# Interface substitutions in a nanobody designed against a ClbS/DfsB family protein

The target was a ClbS/DfsB family four-helix bundle protein from Mycoplasmatota.

Target sequence: MEKPTTKQALLVLSQQGFDEFMTLIDGLTAKERVREWKTQERDKNIRDVIYHLHAWHELMLIWLSILLEGGKPALPKDGYTWDDLDELNHEFWLEAQKHPFMDALELFEKSYDICKKEVEKLSEEQIFTPFFKTMNHPIIGLLDGCMADHYLWAIAHIKSHLL

Starting nanobody, numbered sequentially along the chain: QVQLQESGGGLVQTGGSLRLSCKASGRTSSIYGMAWSRQAPGKQREFVASIIAANDATYYSGSVKGRFTVSRDNAKETVYLQMNDLKPEDSAVYYCAAFVPVSRGDTWLLPDYWGRGTQVTVSS

Folding the sequences together gives this model.
């Protein structure tokens, strides 16, 4: 996957990934939308994947809110380190079980719109340098990891189960 | 994994110049960008300069802009910091960092790779 090197590239790649994902989802029958996958993996259906994407949008928004107020966000989340990703993703999976497919989809669409608007407000310097003094690195990886790159994973993940 | 090795530090007089080097080895094709930071005794580490691997776009802190230049030799996987018009307040340990976004497929990791640092001392 091409890595974005400008704010415009980040926004374009994110929109392309989101549109491709939504095209995939919109092309599904009602039966396909709710079908349980036979797998040993975490995600058992399409709703699980949709909610996973939404949950990471919500984390990104929390990080940005804290950073813009001059704080230091707990990365990836309070109580978790990057070594705890399977556990954190399992927590998101448990939360996903509370949401029917259409509710998860609405949450995802709304959080995407908010994430897009928040990225549009950031400057090139804020994205591509260690601008935020409480961070040791630029935030581009956090943004792309929750958006453009994540949608491509989700598309491939769902497609591997549609047959 | 990425390993970073800084070199080029030393003692220099006020107004002088030094050139720092940072060589990256390992899985360097995944490096998104590289940066220089510095830490003086009793102070927090601060950003100095950075360069984006894909297009060599550069960014500088206000305190060094116009005096320092960051550049990259893609063929040798080396980033340079040319430091001109050095001042005593530029004295610090200079660290090189690499930013490597790592995908697990379902989640992104953002490990920081840091060198061991190289000392720059600017005398009056």
């Amino acid at each position: 996957m091409e890595k974005p090197t400008t704010k415009q590239a980040l926004l374009v790649l994110s929109q392309q990934g989101f549109d491709e994902f939504m095209t995939l989802i919109d092309g599904l029958t009602a039966k396909e939308r709710v079908r349980e996958w036979k797998t040993q993996e975490r995600d058992k259906n399409i709703r699980d994947v949709i909610y996973h994407l939404h949950a990471w949008h919500e984390l990104m928004l929390i990080w940005l809110s804290i950073l813009l107020e001059g704080g230091k966000p707990a990365l990836p989340k309070d109580g978790y380190t990057w070594d705890d990703l399977d556990e954190l993703n399992h927590e998101f999976w448990l939360e996903a079980q509370k949401h029917p497919f259409m509710d998860a989809l609405e949450l995802f669409e709304k959080s995407y719109d908010i994430c897009k608007k928040e990225v549009e407000k950031l400057s090139e310097e804020q994205i591509f340098t260690p601008f935020f003094k409480t961070m040791n690195h630029p935030i581009i990886g956090l943004l792309d990891g929750c958006m453009a790159d994540h949608y491509l994973w989700a598309i491939a993940h769902i497609k591997s189960h549609l047959l | 994994q990425v390993q970073l090795q800084e070199s080029g530090g030393g003692l220099v007089q006020t107004g002088g110049s030094l050139r720092l080097s940072c060589k990256a080895s390992g899985r360097t094709s995944s490096i998104y960008g590289m940066a220089w930071s510095r830490q003086a005794p009793g102070k927090q580490r601060e950003f100095v300069a950075s360069i984006i691997a894909a297009n060599d776009a550069t960014y500088y802190s206000g305190s060094v802009k116009g005096r320092f230049t960051v550049s990259r030799d893609n063929a040798k996987e080396t980033v340079y910091l040319q430091m001109n018009d050095l001042k005593p307040e530029d004295s610090a340990v200079y660290y090189c960092a690499a930013f490597v976004p790592v995908s697990r497929g379902d989640t992104w990791l953002l490990p920081d790779y840091w060198g061991r640092g190289t000392q720059v001392t600017v005398s009056s």

All structures and binding outcomes described here were predicted by computation rather than measured.

1. Carrying L110F, the binder was predicted to bind far better than the starting design, the initial reference. With leucine at this CDR3 position, the nanobody could not be placed reliably on the target. With phenylalanine it settled into a defined pose, the ring lying against target H137, P138 and I140. A flat aromatic face probably suited this patch of rings and aliphatic carbon better than a branched side chain did. This candidate became the reference.

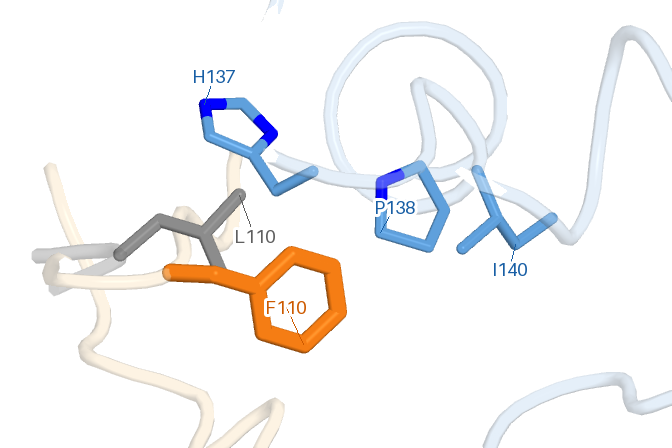
L110F beside target H137, P138 and I140, with the earlier binder laid onto the new pose, the old side chain in gray, the new one in orange and target residues in blue. Here and below, any dashes link polar atoms that lie close in one sampled model; the description keeps to bonds found in a majority of the models.

2. If F99W were made, binding was expected to stay about the same. In CDR3, tryptophan rested on target P130 and P138 just as phenylalanine had, suggesting that either ring could cover these prolines. Elsewhere, binder D106 picked up target W56, while binder Q44 and W114 let go of target K133 and N136. The reference kept F99.

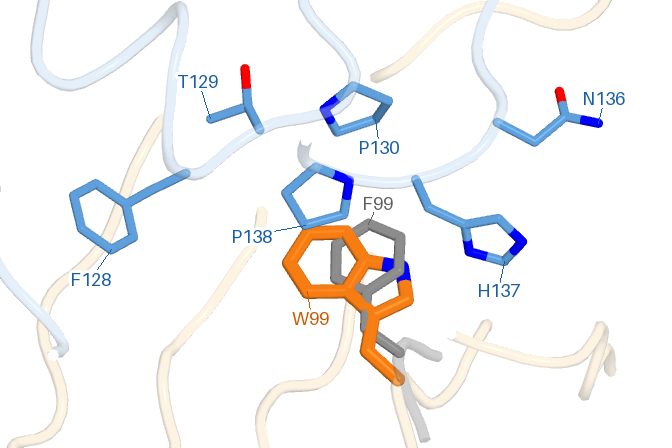
F99W among target residues including P130, H137 and P138.

3. For the Y32L variant, the expectation was far weaker binding than the reference's. The CDR1 tyrosine had lain against target K3, T5 and I140 and hydrogen-bonded to the backbone of P4, bridging the target's N-terminal loop and a nearby helix. With leucine, no dependable pose emerged. Its shorter side chain, lacking both ring and hydroxyl, presumably could not make that bridge.

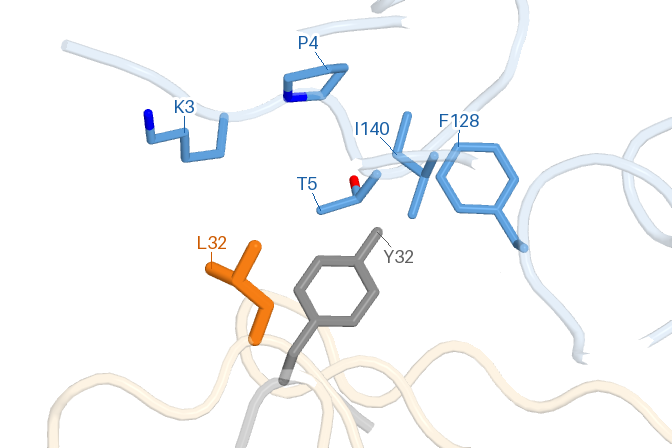
Y32L with target K3, P4, T5 and I140.

4. The Y59R/L109E/F110W variant appeared, as modelled, to bind far less strongly than the reference. In CDR2, Y59 had hydrogen-bonded to target E124 and the T5 backbone while lying along E124, F128 and T129. Arginine kept most of this, but met E124 through a salt bridge and no longer packed against it. In CDR3, E109 still touched target W82, and W110 added target G141 and a hydrogen bond to H137. Binder Y32 lost target T5. The contacts did not readily explain so large a drop, and no single substitution could be blamed.

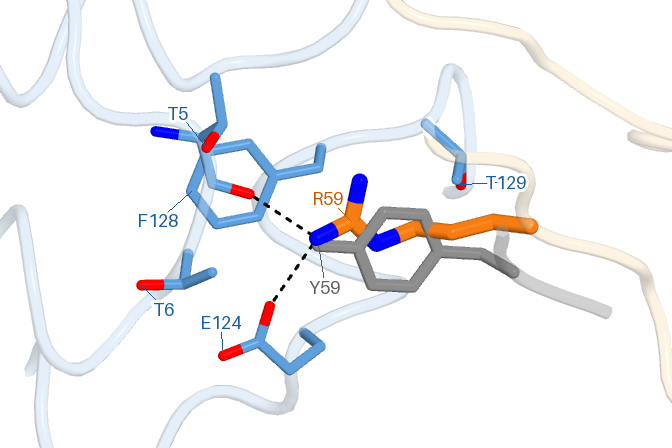
Y59R with target T5, E124, F128 and T129.

5. Y59L was evaluated alone, and its predicted effect on binding was strongly unfavorable. The nanobody no longer docked in any trustworthy way. Leucine retained hydrophobic bulk but could not replace the tyrosine's hydrogen bonds to target E124 and the T5 backbone, which suggested that hydrophobicity alone was not enough at this partly polar site.

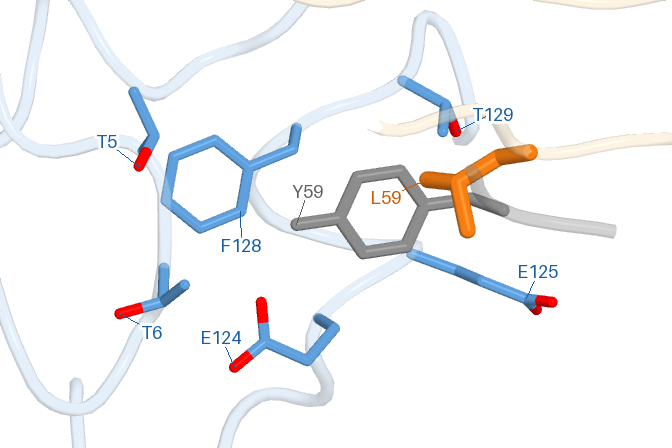
Y59L with target T5, E124, E125, F128 and T129.

6. In the Y59S variant, the binder's computed hold on the target was far weaker. Of the tyrosine's target partners, serine reached only T129, and the pose shifted. Binder R104 and D106 formed salt bridges with target D86 and R42, but binder Y32 and F99 came away from target T5 and P130. A hydroxyl on a short side chain was apparently no substitute for one held out on a ring.

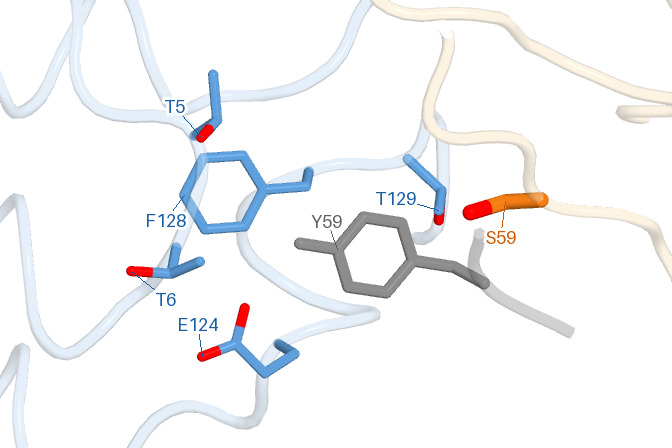
Y59S near target T5, E124, F128 and T129.

7. With Y32P/Y59F/L109Y, the binder was predicted to bind far worse than the reference. No credible complex formed, so it was unclear how binder Y109 would meet target W82. Proline removed the CDR1 tyrosine and constrained the backbone, while phenylalanine removed the CDR2 tyrosine's hydroxyl. Because the substitutions came together, this candidate did not establish what that hydroxyl alone was worth.

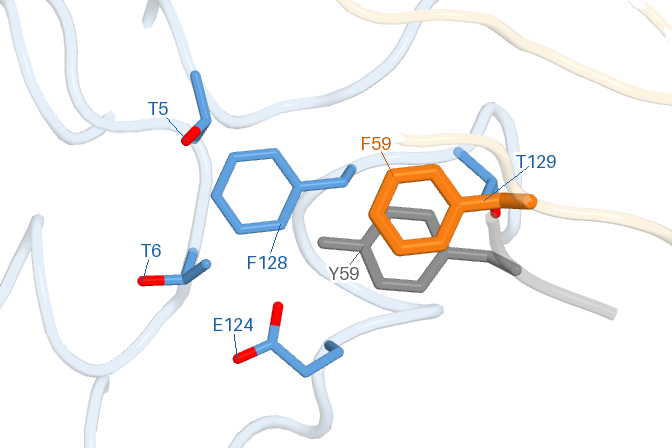
Y59F alongside target T5, E124, F128 and T129.

8. If P101W/D106L/D112I were made, binding would be severely compromised, according to the prediction. In the reference CDR3, P101 had touched target K3, D106 had rested against target H150 and W153, and D112 had only grazed target N136. The candidate could not be positioned with any certainty. Replacing a proline and two charged residues with hydrophobic ones may have changed the loop's shape.

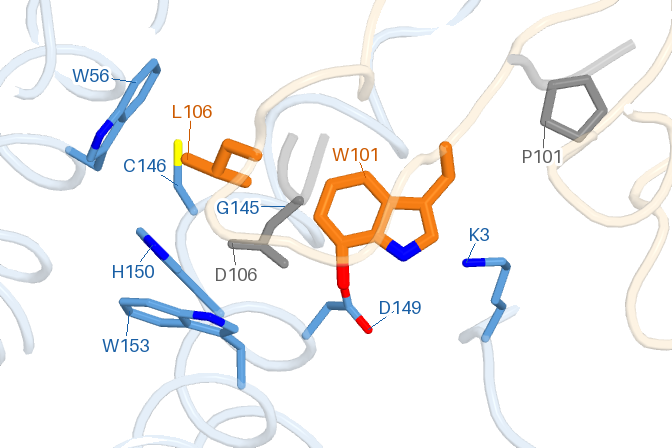
D106L and P101W with target residues including K3, W56, H150 and W153.

9. For P101Q, binding was expected to be far weaker than the reference's. Glutamine met target G141 instead of K3, and the nanobody moved. New salt bridges appeared from binder R104 and D106, but binder Y32 lost its hold on target P4 and T5. Proline's own contact had been modest, so its main contribution may have been to hold CDR3 in shape.

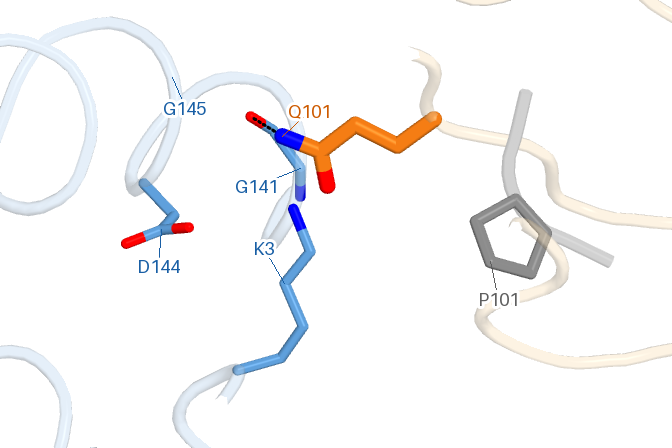
P101Q with target K3, G141, D144 and G145.

10. The prediction suggested that D112T bound far less strongly than the reference. At this CDR3 position, aspartate had just brushed target N136, and threonine only brushed N136 and H137, so local contacts did not explain the result. Farther away, binder Y32 lost target T5 and binder P101 lost target K3, although binder N55 and R104 gained contacts. An indirect effect on how the loops sat was plausible.

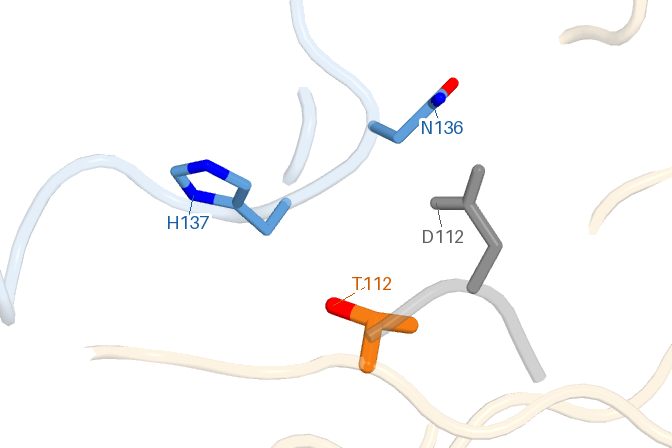
D112T next to target N136 and H137.

11. Y32R/D106G/F110E was assessed, and the computed verdict was strongly unfavorable. No convincing binding mode was found. Charged side chains replaced the binder's aromatic rings at 32 and 110, both of which had touched target I140, and glycine removed the side chain beside target H150 and W153. Stripping the rings from that nonpolar surface was a likely cause, though not an isolated one.

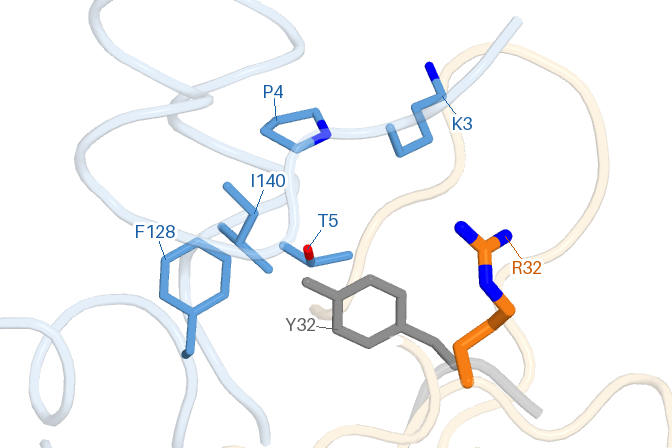
Y32R near target K3, P4, T5 and I140.

12. In the Y32I variant, the modelled grip on the target was far weaker. Like leucine, isoleucine left the nanobody without a reliable pose. Two aliphatic replacements had now given the same result, supporting the inference that the site formed by target K3, P4, T5 and I140 needed tyrosine's reach, ring or hydroxyl.

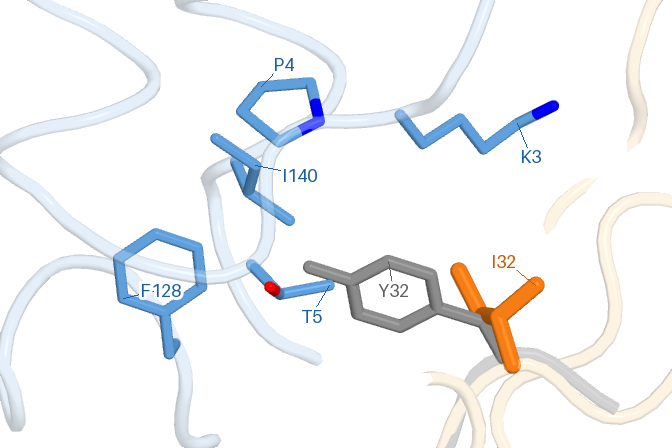
Y32I, with the variant laid onto the earlier design's pose, beside target K3, P4, T5 and I140.

13. Carrying T107F, the binder was predicted to bind better than the reference. The CDR3 threonine had touched only target W82 and G145. Phenylalanine kept those and extended to W56, W63, L142 and C146, apparently filling a tryptophan-lined hydrophobic pocket that the small polar residue had left largely empty. The backbone of binder P111 gained a hydrogen bond to target H137, while binder Y59 lost its bond to target T5. This candidate became the reference, now carrying T107F/L110F.

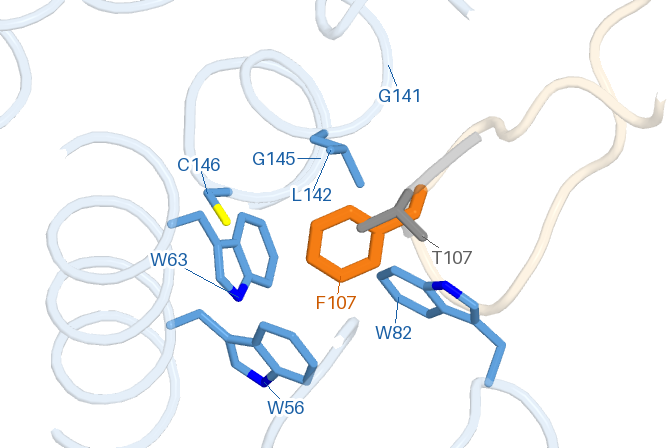
T107F among target W56, W63, W82, L142, G145 and C146.

14. If Y32L/Y59E/G105P were introduced, binding was expected to suffer badly. The placement of the nanobody became uncertain again, as it had with Y32L alone. In addition, Y59E put an acid where tyrosine had bonded to target E124, inviting repulsion, and G105P stiffened a CDR3 position that had only skimmed target L85. Their separate costs could not be read from this candidate.

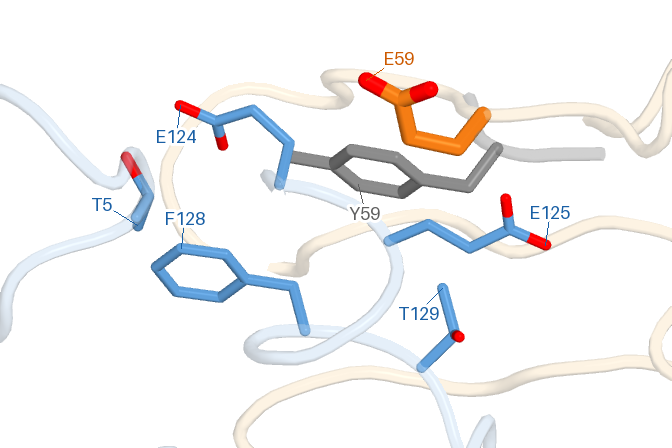
Y59E with target T5, E124, E125, F128 and T129.

15. For I52L, predicted binding was on par with the reference's. Leucine preserved this CDR2 position's contact with target T5 and also reached F128, while the hydrogen bond from binder P111 to target H137 disappeared. The site seemed to accept either aliphatic shape, and the reference kept I52.

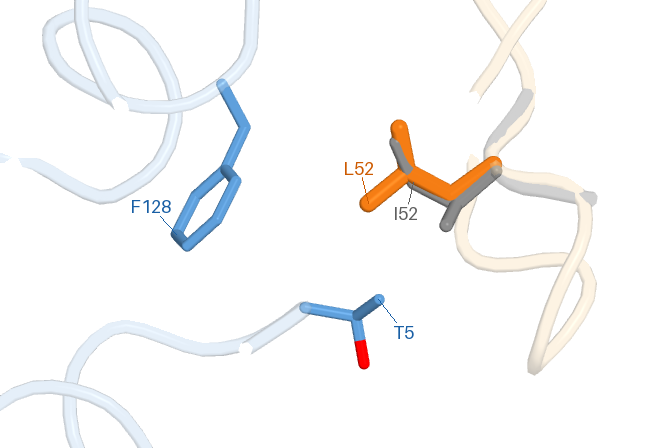
I52L beside target T5 and F128.

16. The F110W variant seemed, in the prediction, to bind less strongly than the reference. Tryptophan stayed against target H137 and P138, kept its backbone hydrogen bond to H137 and added a bond to the P138 backbone, but it lost I140. The bond from binder P111 also went, though candidate 15 had tolerated that. The larger ring may have fitted less well than phenylalanine, although it had reached target I140 in candidate 4. F110 was retained.

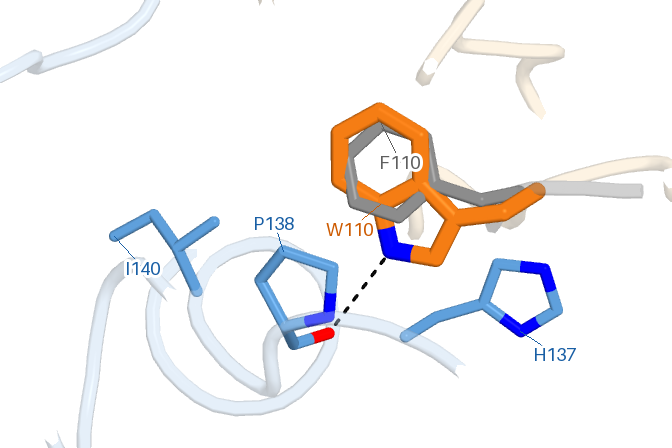
F110W with target H137, P138 and I140.

17. D106P/F107L/L109I was evaluated, and the predicted effect on binding was favorable. Binder P106 lay against target W56 and H150, where aspartate had met H150 and W153. Binder L107 kept all of phenylalanine's pocket contacts except target C146, and binder I109 stayed on target W82. Between them, binder W108 gained a main-chain hydrogen bond with the backbone of target G141. A stiffer loop with a slimmer pocket residue may have seated closer to that helix, but the credit belonged to the set. All three substitutions were carried into the reference.

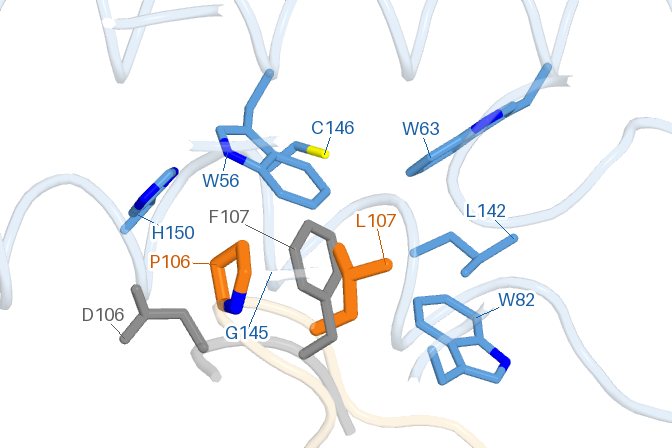
F107L and D106P among target W56, W63, W82, L142 and H150.

18. In the P106D/I109L/F110L variant, the predicted hold on the target was far weaker. Binder D106 hydrogen-bonded to target H52 and H150, and binder L109 still met target W82, but binder L110 kept only target P138. Binder L107 also withdrew from target W63 and L142, and the backbone bond between binder W108 and target G141 broke. Losing the ring at 110 was a likely contributor, given candidate 1, although the other reversions could have added to the drop.

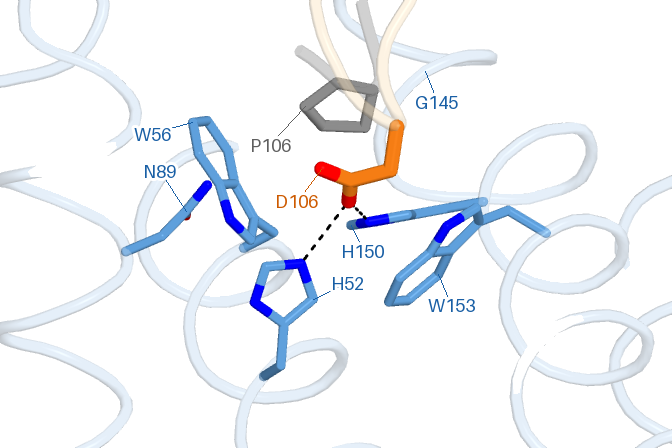
P106D with target H52, W56, H150 and W153.

The best design overall was candidate 17, which differed from the start by D106P/T107L/L109I/L110F, all in CDR3. It had a confidently modelled interface and was predicted to bind far better than the starting nanobody.

Final sequence: QVQLQESGGGLVQTGGSLRLSCKASGRTSSIYGMAWSRQAPGKQREFVASIIAANDATYYSGSVKGRFTVSRDNAKETVYLQMNDLKPEDSAVYYCAAFVPVSRGPLWIFPDYWGRGTQVTVSS

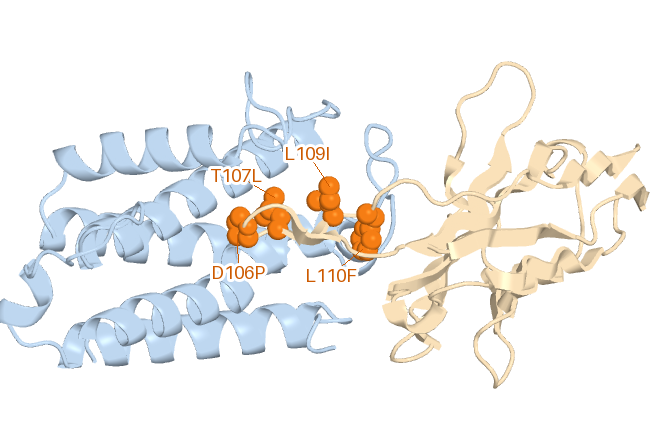
The whole final complex, with the target in pale blue, the binder in pale orange and the side chains that differ from the start as orange spheres.

The predictions favored a binder whose CDR3 laid nonpolar side chains across two target patches. At target H137, P138 and I140, they preferred phenylalanine at binder position 110 to either leucine or tryptophan. In the pocket lined by target W56, W63, W82 and L142, they favored a sizeable hydrophobe at 107: phenylalanine, or better still leucine accompanied by P106 and I109. Binder W108, never varied, lay against target K3 and I140 and hydrogen-bonded to G141 and D144.

Outside CDR3, the predictions favored keeping tyrosine at binder position 32, against the target's N-terminal loop, and at 59, against target E124, F128 and T129. Each combined ring packing with hydrogen bonding. Conservative exchanges were tolerated at binder positions 52 and 99. The predictions argued against replacing either tyrosine, against disturbing binder P101 or D112 despite their modest contacts, and against counting on new salt bridges to make up for lost aromatic packing.